Student: A phenylalanine on a helix stands out at this site on a bacterial DUF1330 domain-containing protein, with side chains from a nanobody gathered around its ring.

The target sequence is: MEAYFIISYDIVDFETFQNYPPAVLGILQQYGGELLVSDTDAVVIEGERKMMHAIIKFPSQEMAMECFNSEEYQAVRAFRVNSTKDNTVIMAKAFNPNA

The starting nanobody is: EVQLVESGGGLVQPGGSLTLSCAASGSTSGIAIMAWYRQAPGKKRELVAGITRAGSTTYADSVKGRFTISRDNAKNSVYLQMNSLRAEDTAVYYCAVLRDSSGWRFHWGQGTLVTVSS

Co-folded model of the target and the binder:
Amino acid sequence: MEAYFIISYDIVDFETFQNYPPAVLGILQQYGGELLVSDTDAVVIEGERKMMHAIIKFPSQEMAMECFNSEEYQAVRAFRVNSTKDNTVIMAKAFNPNA
Amino acid sequence: EVQLVESGGGLVQPGGSLTLSCAASGSTSGIAIMAWYRQAPGKKRELVAGITRAGSTTYADSVKGRFTISRDNAKNSVYLQMNSLRAEDTAVYYCAVLRDSSGWRFHWGQGTLVTVSS
């Protein structure tokens, strides 16, 4: 069953942040990850937004967690953590209407 | 290739005001974030303010309440209104843009000098 990382954060150090997206994209792909949304221009319909909203699809919860826990990802995680605030990183499973 | 041209720097007395402007030209598609950085003599370059295409802003604590960033998306331009200037604001100010269509790389302007002195 597919899984999704649902991500948001504010960016407070753009110079450091610039190193994160290019470093992480190839790592996501190694674990079957597909970057569906990476949007700094999200439109508020209701509620509050952050500067960045992202959604990453993985073939399974296991592959998503393997990616997150991998040495490769953990080595570049600092670029995001040290350049952002108010991070949300949650994993949600795909909706299955036939269950 | 994007090119950035800053203007508006100069000499000003403490308590004074200046407006910095920066226009982006060339390969301007995908400019997600426009920002101002500054570098004082002997110090590291630091973020002053940034703004997204949708208008979300961030400010350094040292300038909050005194400086205002704005952008005109149609002109690919970013502005920094600097009020209540202090000697500590003396620096070279750099325009920067972050393009999401170019692999998330900063592009830097040449800089404009702001001197706050009596």
């Amino acid at each position: 069953m597919e899984a999704y990382f649902i991500i948001s954060y504010d960016i407070v150090d753009f110079e450091t942040f610039q190193n994160y997206p290019p470093a992480v994209l190839g790592i996501l792909q190694q674990y079957g990850g597909e970057l569906l949304v990476s949007d700094t221009d999200a439109v508020v319909i209701e509620g509050e937004r952050k500067m960045m909203h992202a959604i990453i699809k993985f073939p399974s919860q296991e592959m998503a967690m393997e990616c997150f826990n991998s040495e490769e990802y953990q080595a570049v995680r600092a670029f995001r953590v040290n350049s952002t605030k108010d991070n949300t990183v949650i994993m949600a499973k795909a909706f299955n209407p036939n269950a | 290739e994007v090119q950035l041209v800053e203007s508006g720097g100069g000499l000003v007395q403490p308590g004074g005001s200046l407006t910095l402007s920066c226009a982006a030209s060339g390969s301007t598609s995908g400019i997600a974030i426009m920002a101002w950085y500054r570098q004082a003599p002997g110090k590291k370059r630091e973020l002053v303010a940034g703004i997204t295409r949708a208008g979300s802003t961030t400010y350094a604590d040292s300038v909050k309440g005194r400086f205002t960033i704005s952008r005109d998306n149609a002109k690919n331009s970013v502005y920094l209104q600097m009020n209540s200037l202090r000697a500590e604001d003396t620096a070279v100010y750099y325009c920067a843009v972050l393009r999401d269509s170019s692999g998330w790389r900063f592009h830097w302007g040449q800089g404009t000098l702001v001197t706050v002195s009596s």

How do they meet?

Tutor: Every structure and outcome here is computed, and none comes from a binding experiment. Numbering runs sequentially along each chain, with no antibody scheme. That ring is the target's Phe14, and the binder's Ile33, Ala35, Leu47, Thr58 and Phe106 rest against it. Next door, target Glu15 forms a salt bridge with the binder's framework Arg45. The CDR2 loop meets target Asp41, Arg49 and Met51, while CDR3 reaches Phe17, Gln18 and Pro21. This design is our first reference, meaning the best so far, on which each trial builds.

Student: The first trial puts lysine in place of Arg105 and tyrosine in place of Phe106, in CDR3. Arg105 grazes target Gln18, while Phe106 touches Phe14 and hydrogen-bonds to Gln18 through its backbone. What happens?

Tutor: Predicted binding is reduced. The binder has no reliable placement, so there are no new contacts to read, and neither substitution can be blamed alone.

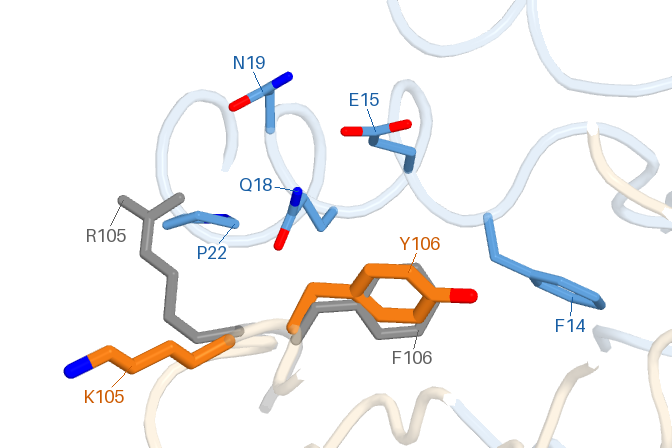
Lysine in place of Arg105 and tyrosine in place of Phe106, with old side chains gray, new ones orange, and target residues including Phe14 and Gln18 blue. The close-ups each come from a single predicted structure, whose polar contacts are dashed; a bond that most other predictions lack is treated as absent in the text.

Student: Trp104 in CDR3 lies against target Phe17, Pro21, Thr40 and Met52. What about leucine in its place?

Tutor: That is predicted to be neutral, and the reference stays. Leucine keeps only the Pro21 contact, which suggests that the full reach of the indole is dispensable in this design.

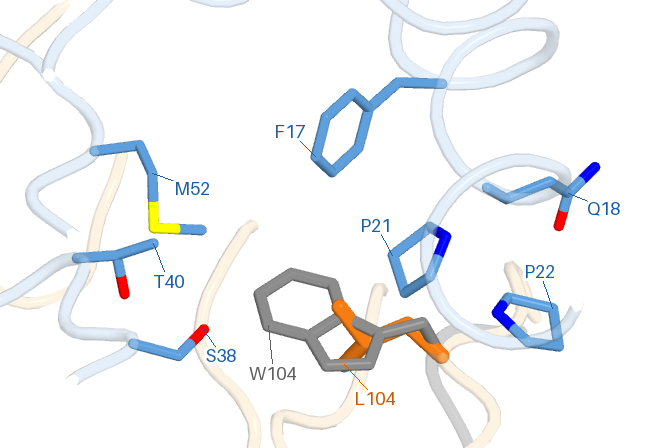
Leucine in place of Trp104, near target Phe17, Pro21, Thr40 and Met52.

Student: And tryptophan in place of Thr52, the CDR2 residue resting on target Met51?

Tutor: It reduces predicted binding. No dependable pose emerges, perhaps because the space beside Met51 cannot hold so large a ring.

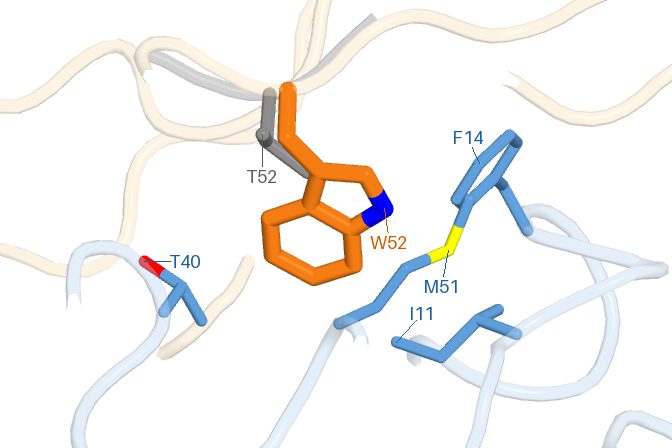
Tryptophan in place of Thr52, with target Phe14, Thr40 and Met51.

Student: Gly103 in CDR3 only brushes target Pro22. How does methionine fare in its place?

Tutor: Predicted binding is unchanged, so glycine stays. Methionine merely skims Gln18 and Pro22, and probably buries too little surface to matter.

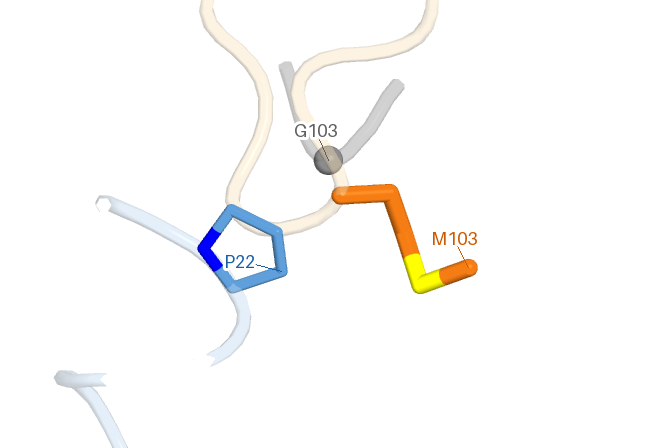
Methionine in place of Gly103, beside target Pro22.

Student: What about lysine in place of Ile33, which sits in CDR1 against target Phe14?

Tutor: The substitution is predicted to be deleterious. The binder's position becomes uncertain, plausibly because a charged amine is costly to bury where a hydrocarbon meets the ring.

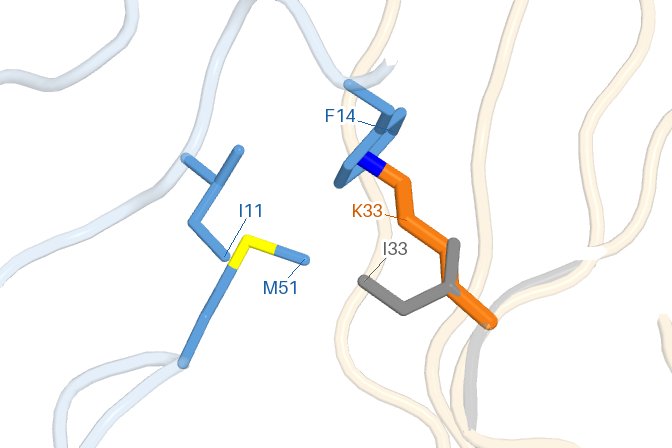
Lysine in place of Ile33, laid onto the earlier design's pose, with target Ile11, Phe14 and Met51.

Student: Ser56 in CDR2 hydrogen-bonds to target Arg49 and touches Met51. What does aspartate do in its place?

Tutor: Predicted binding is improved, and this becomes the reference. Asp56 keeps the Met51 contact and forms a salt bridge with Arg49. Binder Arg53 loses its salt bridge to target Asp41, but the new charge pair apparently outweighs that loss.

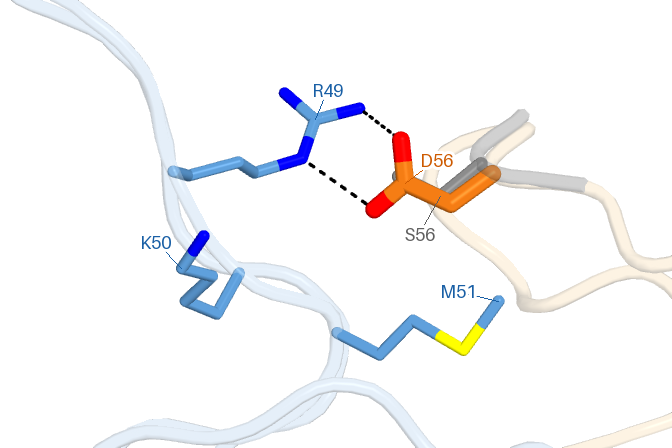
Aspartate in place of Ser56, with target Arg49, Lys50 and Met51.

Student: Next come threonine in place of Ala35 in CDR1 and serine in place of Thr52. In this reference Ala35 has no steady contact, and Thr52 still rests on target Met51.

Tutor: Together they greatly improve predicted binding, and both carry forward. Thr35 reaches Phe14, while Ser52 only grazes Thr40 and Met51. Elsewhere, binder Ile33 gains contact with Met51, binder Tyr37 settles against Glu15, and binder Ala54 makes a backbone-to-backbone hydrogen bond with Thr40. Filling one gap while trimming another side chain may let the surfaces sit closer, though neither substitution is tested alone.

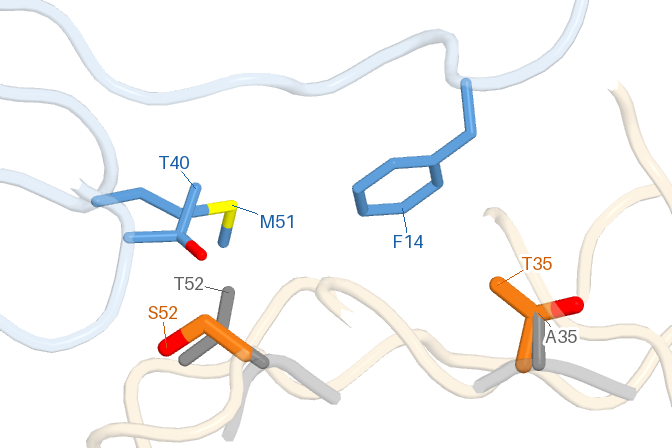
Threonine in place of Ala35 and serine in place of Thr52, with target Phe14, Thr40 and Met51.

Student: Besides that bond, Ala54 in CDR2 touches target Asp41 and Arg49, and its backbone hydrogen-bonds to Arg49. What follows from arginine in its place?

Tutor: Predicted binding is sharply reduced. Arginine gains a salt bridge with Asp41 and a hydrogen bond to its backbone, but the backbone bond to Thr40 disappears. Binder Tyr37 also trades its packing against Glu15 for a hydrogen bond. The loop's close fit seems to be worth more than the added charge pair.

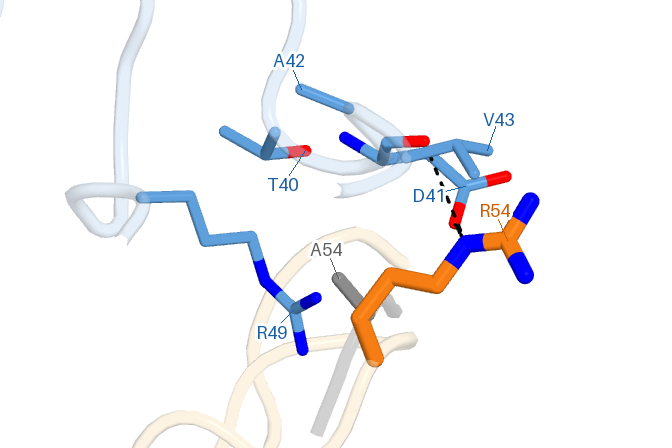
Arginine in place of Ala54, with target Thr40, Asp41 and Arg49.

Student: Binder Phe106 now contacts target Phe14 and Glu15, and keeps its backbone bond to Gln18. What about histidine in its place?

Tutor: This is predicted to be beneficial, giving a new reference. His106 preserves those contacts and adds both packing and a side-chain hydrogen bond with Gln18. A smaller, polar ring may suit this boundary between aromatic and polar target residues.

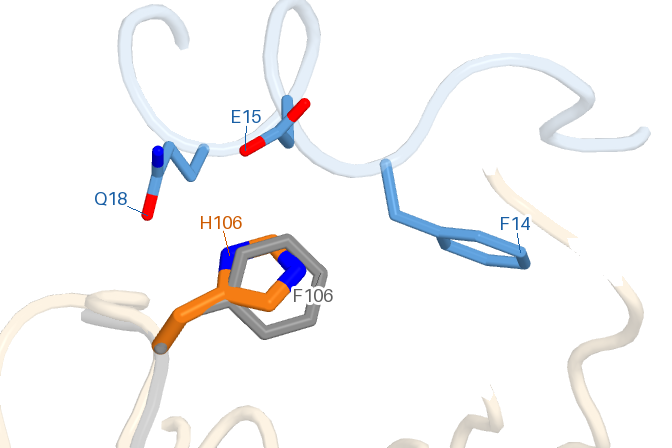
Histidine in place of Phe106, with target Phe14, Glu15 and Gln18.

Student: And isoleucine in place of Trp104, which here touches target Phe17, Pro21 and Met52?

Tutor: Predicted binding is greatly reduced, and no trustworthy pose remains. Since leucine is tolerated in the starting design, size alone is a poor explanation. Isoleucine's branch next to the backbone may fit badly, or this reference may depend more on the tryptophan.

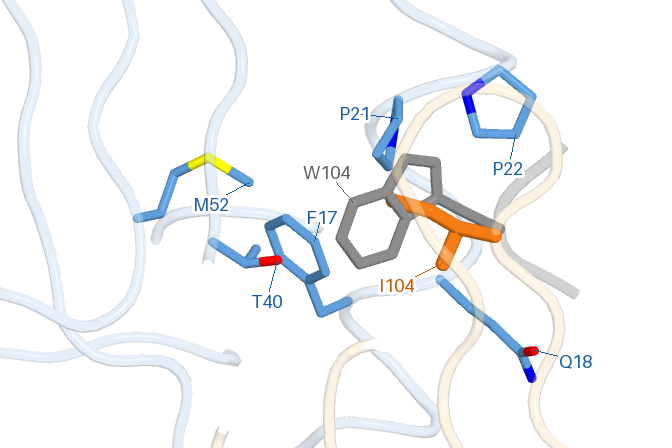
Isoleucine in place of Trp104, with target Phe17, Pro21 and Met52.

Student: Another trial pairs alanine in place of Asp100, a CDR3 residue without steady target contact, with phenylalanine in place of His106, which meets Phe14, Glu15 and Gln18. How does it go?

Tutor: The pair is predicted to be deleterious. Ala100 makes no steady contact either, and Phe106 keeps the packing and backbone bond but lacks the side-chain bond to Gln18. That agrees with the earlier preference for histidine over phenylalanine, although Ala100 could contribute.

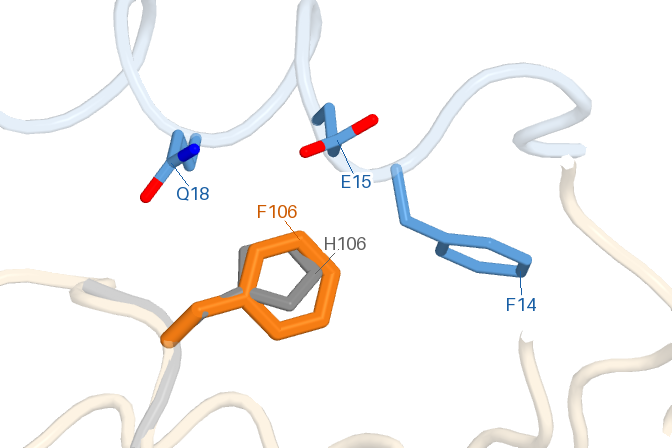
Phenylalanine in place of His106, with target Phe14, Glu15 and Gln18.

Student: Ala32 in CDR1 sits against target Thr40. What does histidine do in its place?

Tutor: It reduces predicted binding by a large margin. His32 hydrogen-bonds to Thr40 instead of packing against it, and binder Ser52 gains contact with Met51. These contacts do not explain so large a loss.

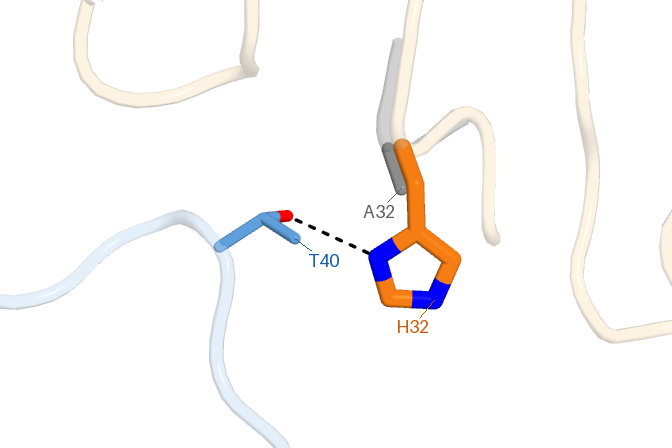
Histidine in place of Ala32, beside target Thr40.

Student: Arginine in place of Ala54 comes up again, now with His106 present. The alanine has the same contacts with target Thr40, Asp41 and Arg49. What is the result?

Tutor: Once more it is predicted to be strongly deleterious. The Asp41 salt bridge forms and binder Trp104 gains contact with Thr40, yet the backbone bond to Thr40 is again missing, which supports the idea that the loop's fit matters.

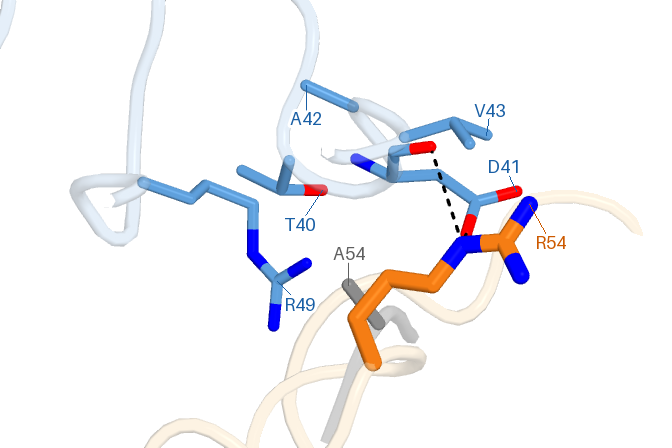
Arginine in place of Ala54, near target Thr40, Asp41, Ala42 and Arg49.

Student: What about methionine in place of Ile33, which now touches target Phe14 and Met51?

Tutor: Predicted binding is much reduced, and the binder cannot be placed with confidence. With both lysine and methionine disfavored, the position may need isoleucine's compact, branched shape as well as its hydrophobicity.

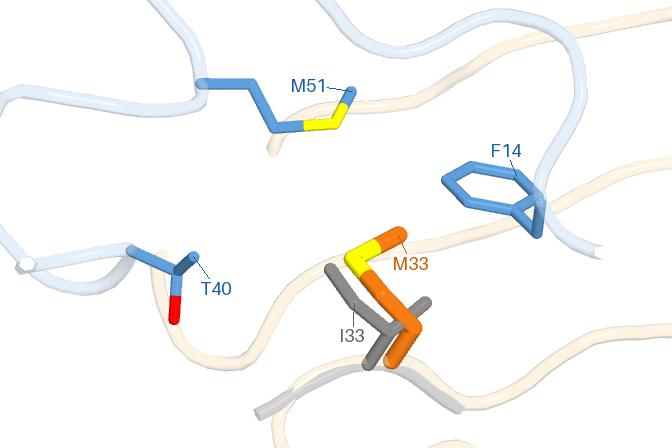
Methionine in place of Ile33, with target Phe14, Thr40 and Met51.

Student: And aspartate in place of Ala54, against target Thr40, Asp41 and Arg49?

Tutor: The predicted effect is strongly deleterious, with no settled pose. Repulsion from Asp41 is possible, but since arginine also fares badly, lack of room is the simpler shared explanation.

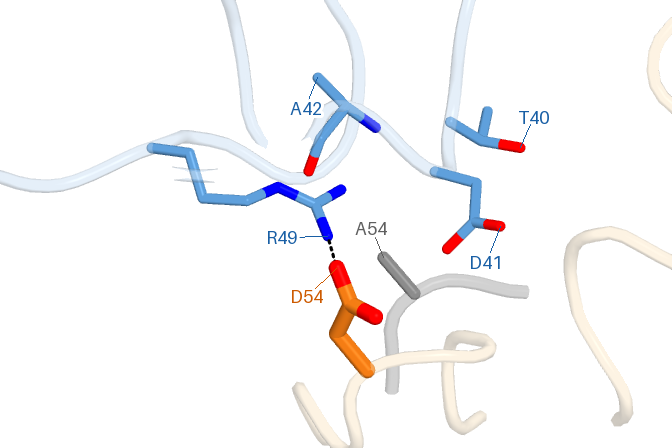
Aspartate in place of Ala54, with target Thr40, Asp41 and Arg49.

Student: Thr58 in CDR2 hydrogen-bonds to the backbone of target Ile11 and touches Val12 and Phe14. How does asparagine fare in its place?

Tutor: Predicted binding is reduced. Only the Val12 contact survives. Threonine probably fits because it offers a hydroxyl to the backbone and a methyl to the nonpolar neighbors.

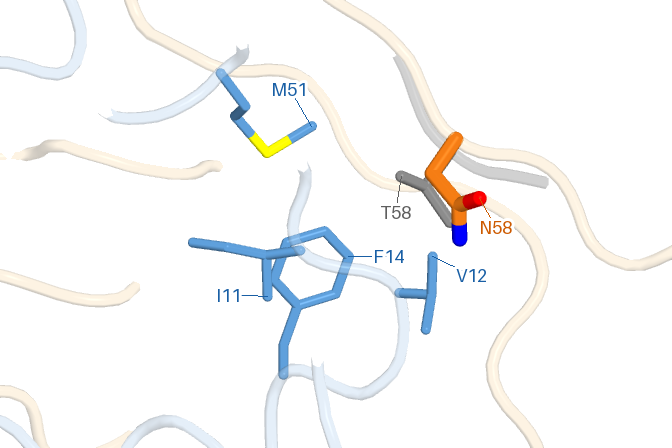
Asparagine in place of Thr58, with target Ile11, Val12 and Phe14.

Student: What about methionine in place of His106, whose ring touches target Phe14, Glu15 and Gln18 and hydrogen-bonds to Gln18?

Tutor: It is predicted to be neutral, so histidine stays. Methionine keeps the packing and backbone bond without the side-chain bond. Binder Tyr37 gains a hydrogen bond to Glu15's backbone and binder Leu98 reaches Gln18, while Ile33 loses Met51. Histidine's hydrogen bond therefore seems replaceable, perhaps through these adjustments.

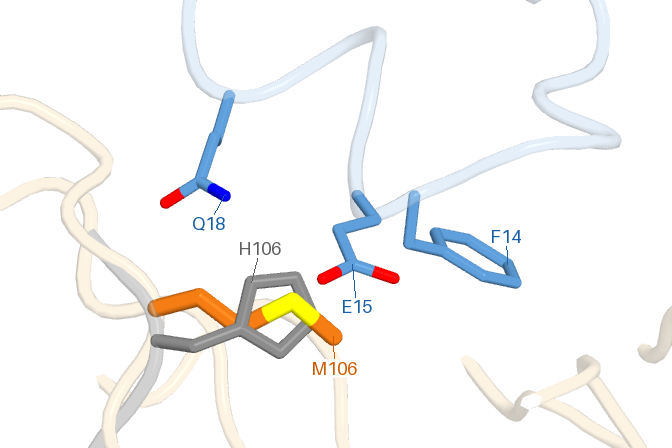
Methionine in place of His106, with target Phe14, Glu15 and Gln18.

Student: Which design is best overall?

Tutor: The one carrying Thr35, Ser52, Asp56 and His106. Its predicted binding is greatly improved over the start, and its interface is modelled with confidence.

Its sequence is: EVQLVESGGGLVQPGGSLTLSCAASGSTSGIAIMTWYRQAPGKKRELVAGISRAGDTTYADSVKGRFTISRDNAKNSVYLQMNSLRAEDTAVYYCAVLRDSSGWRHHWGQGTLVTVSS

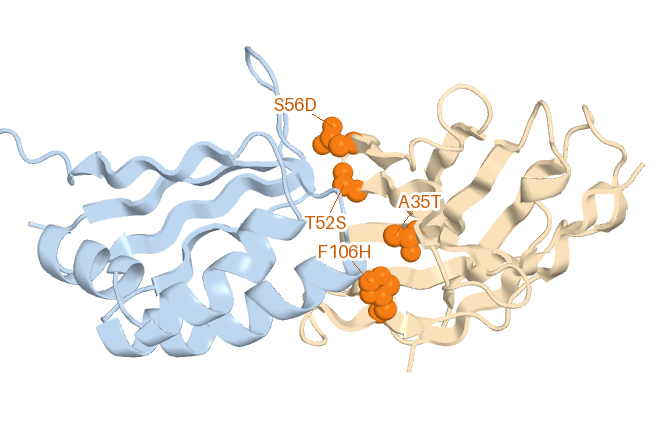
The whole final complex, with the target pale blue, the binder pale orange, and side chains that differ from the start as orange spheres.

Student: So what does this target want from a binder?

Tutor: The predictions favor close packing around target Phe14, supplied by binder Ile33, Thr35, Leu47, Thr58 and Leu98. They favor opposite charges at the flanks, with binder Asp56 facing Arg49 and the unvaried Arg45 facing Glu15. In CDR2 they favor small side chains: serine at 52, in combination with Thr35, and alanine at 54, where the backbone meets target Thr40. In CDR3, histidine or methionine at 106 suits the surface by target Gln18, and Trp104 covers Phe17, Pro21 and Met52, with leucine tolerated at least in the starting design.

They disfavor histidine at binder position 32, long flexible chains at 33, tryptophan at 52, larger charged residues at 54, asparagine at 58 and isoleucine at 104. An added salt bridge or hydrogen bond is no guarantee of better predicted binding, especially where an alanine already sits close against the target.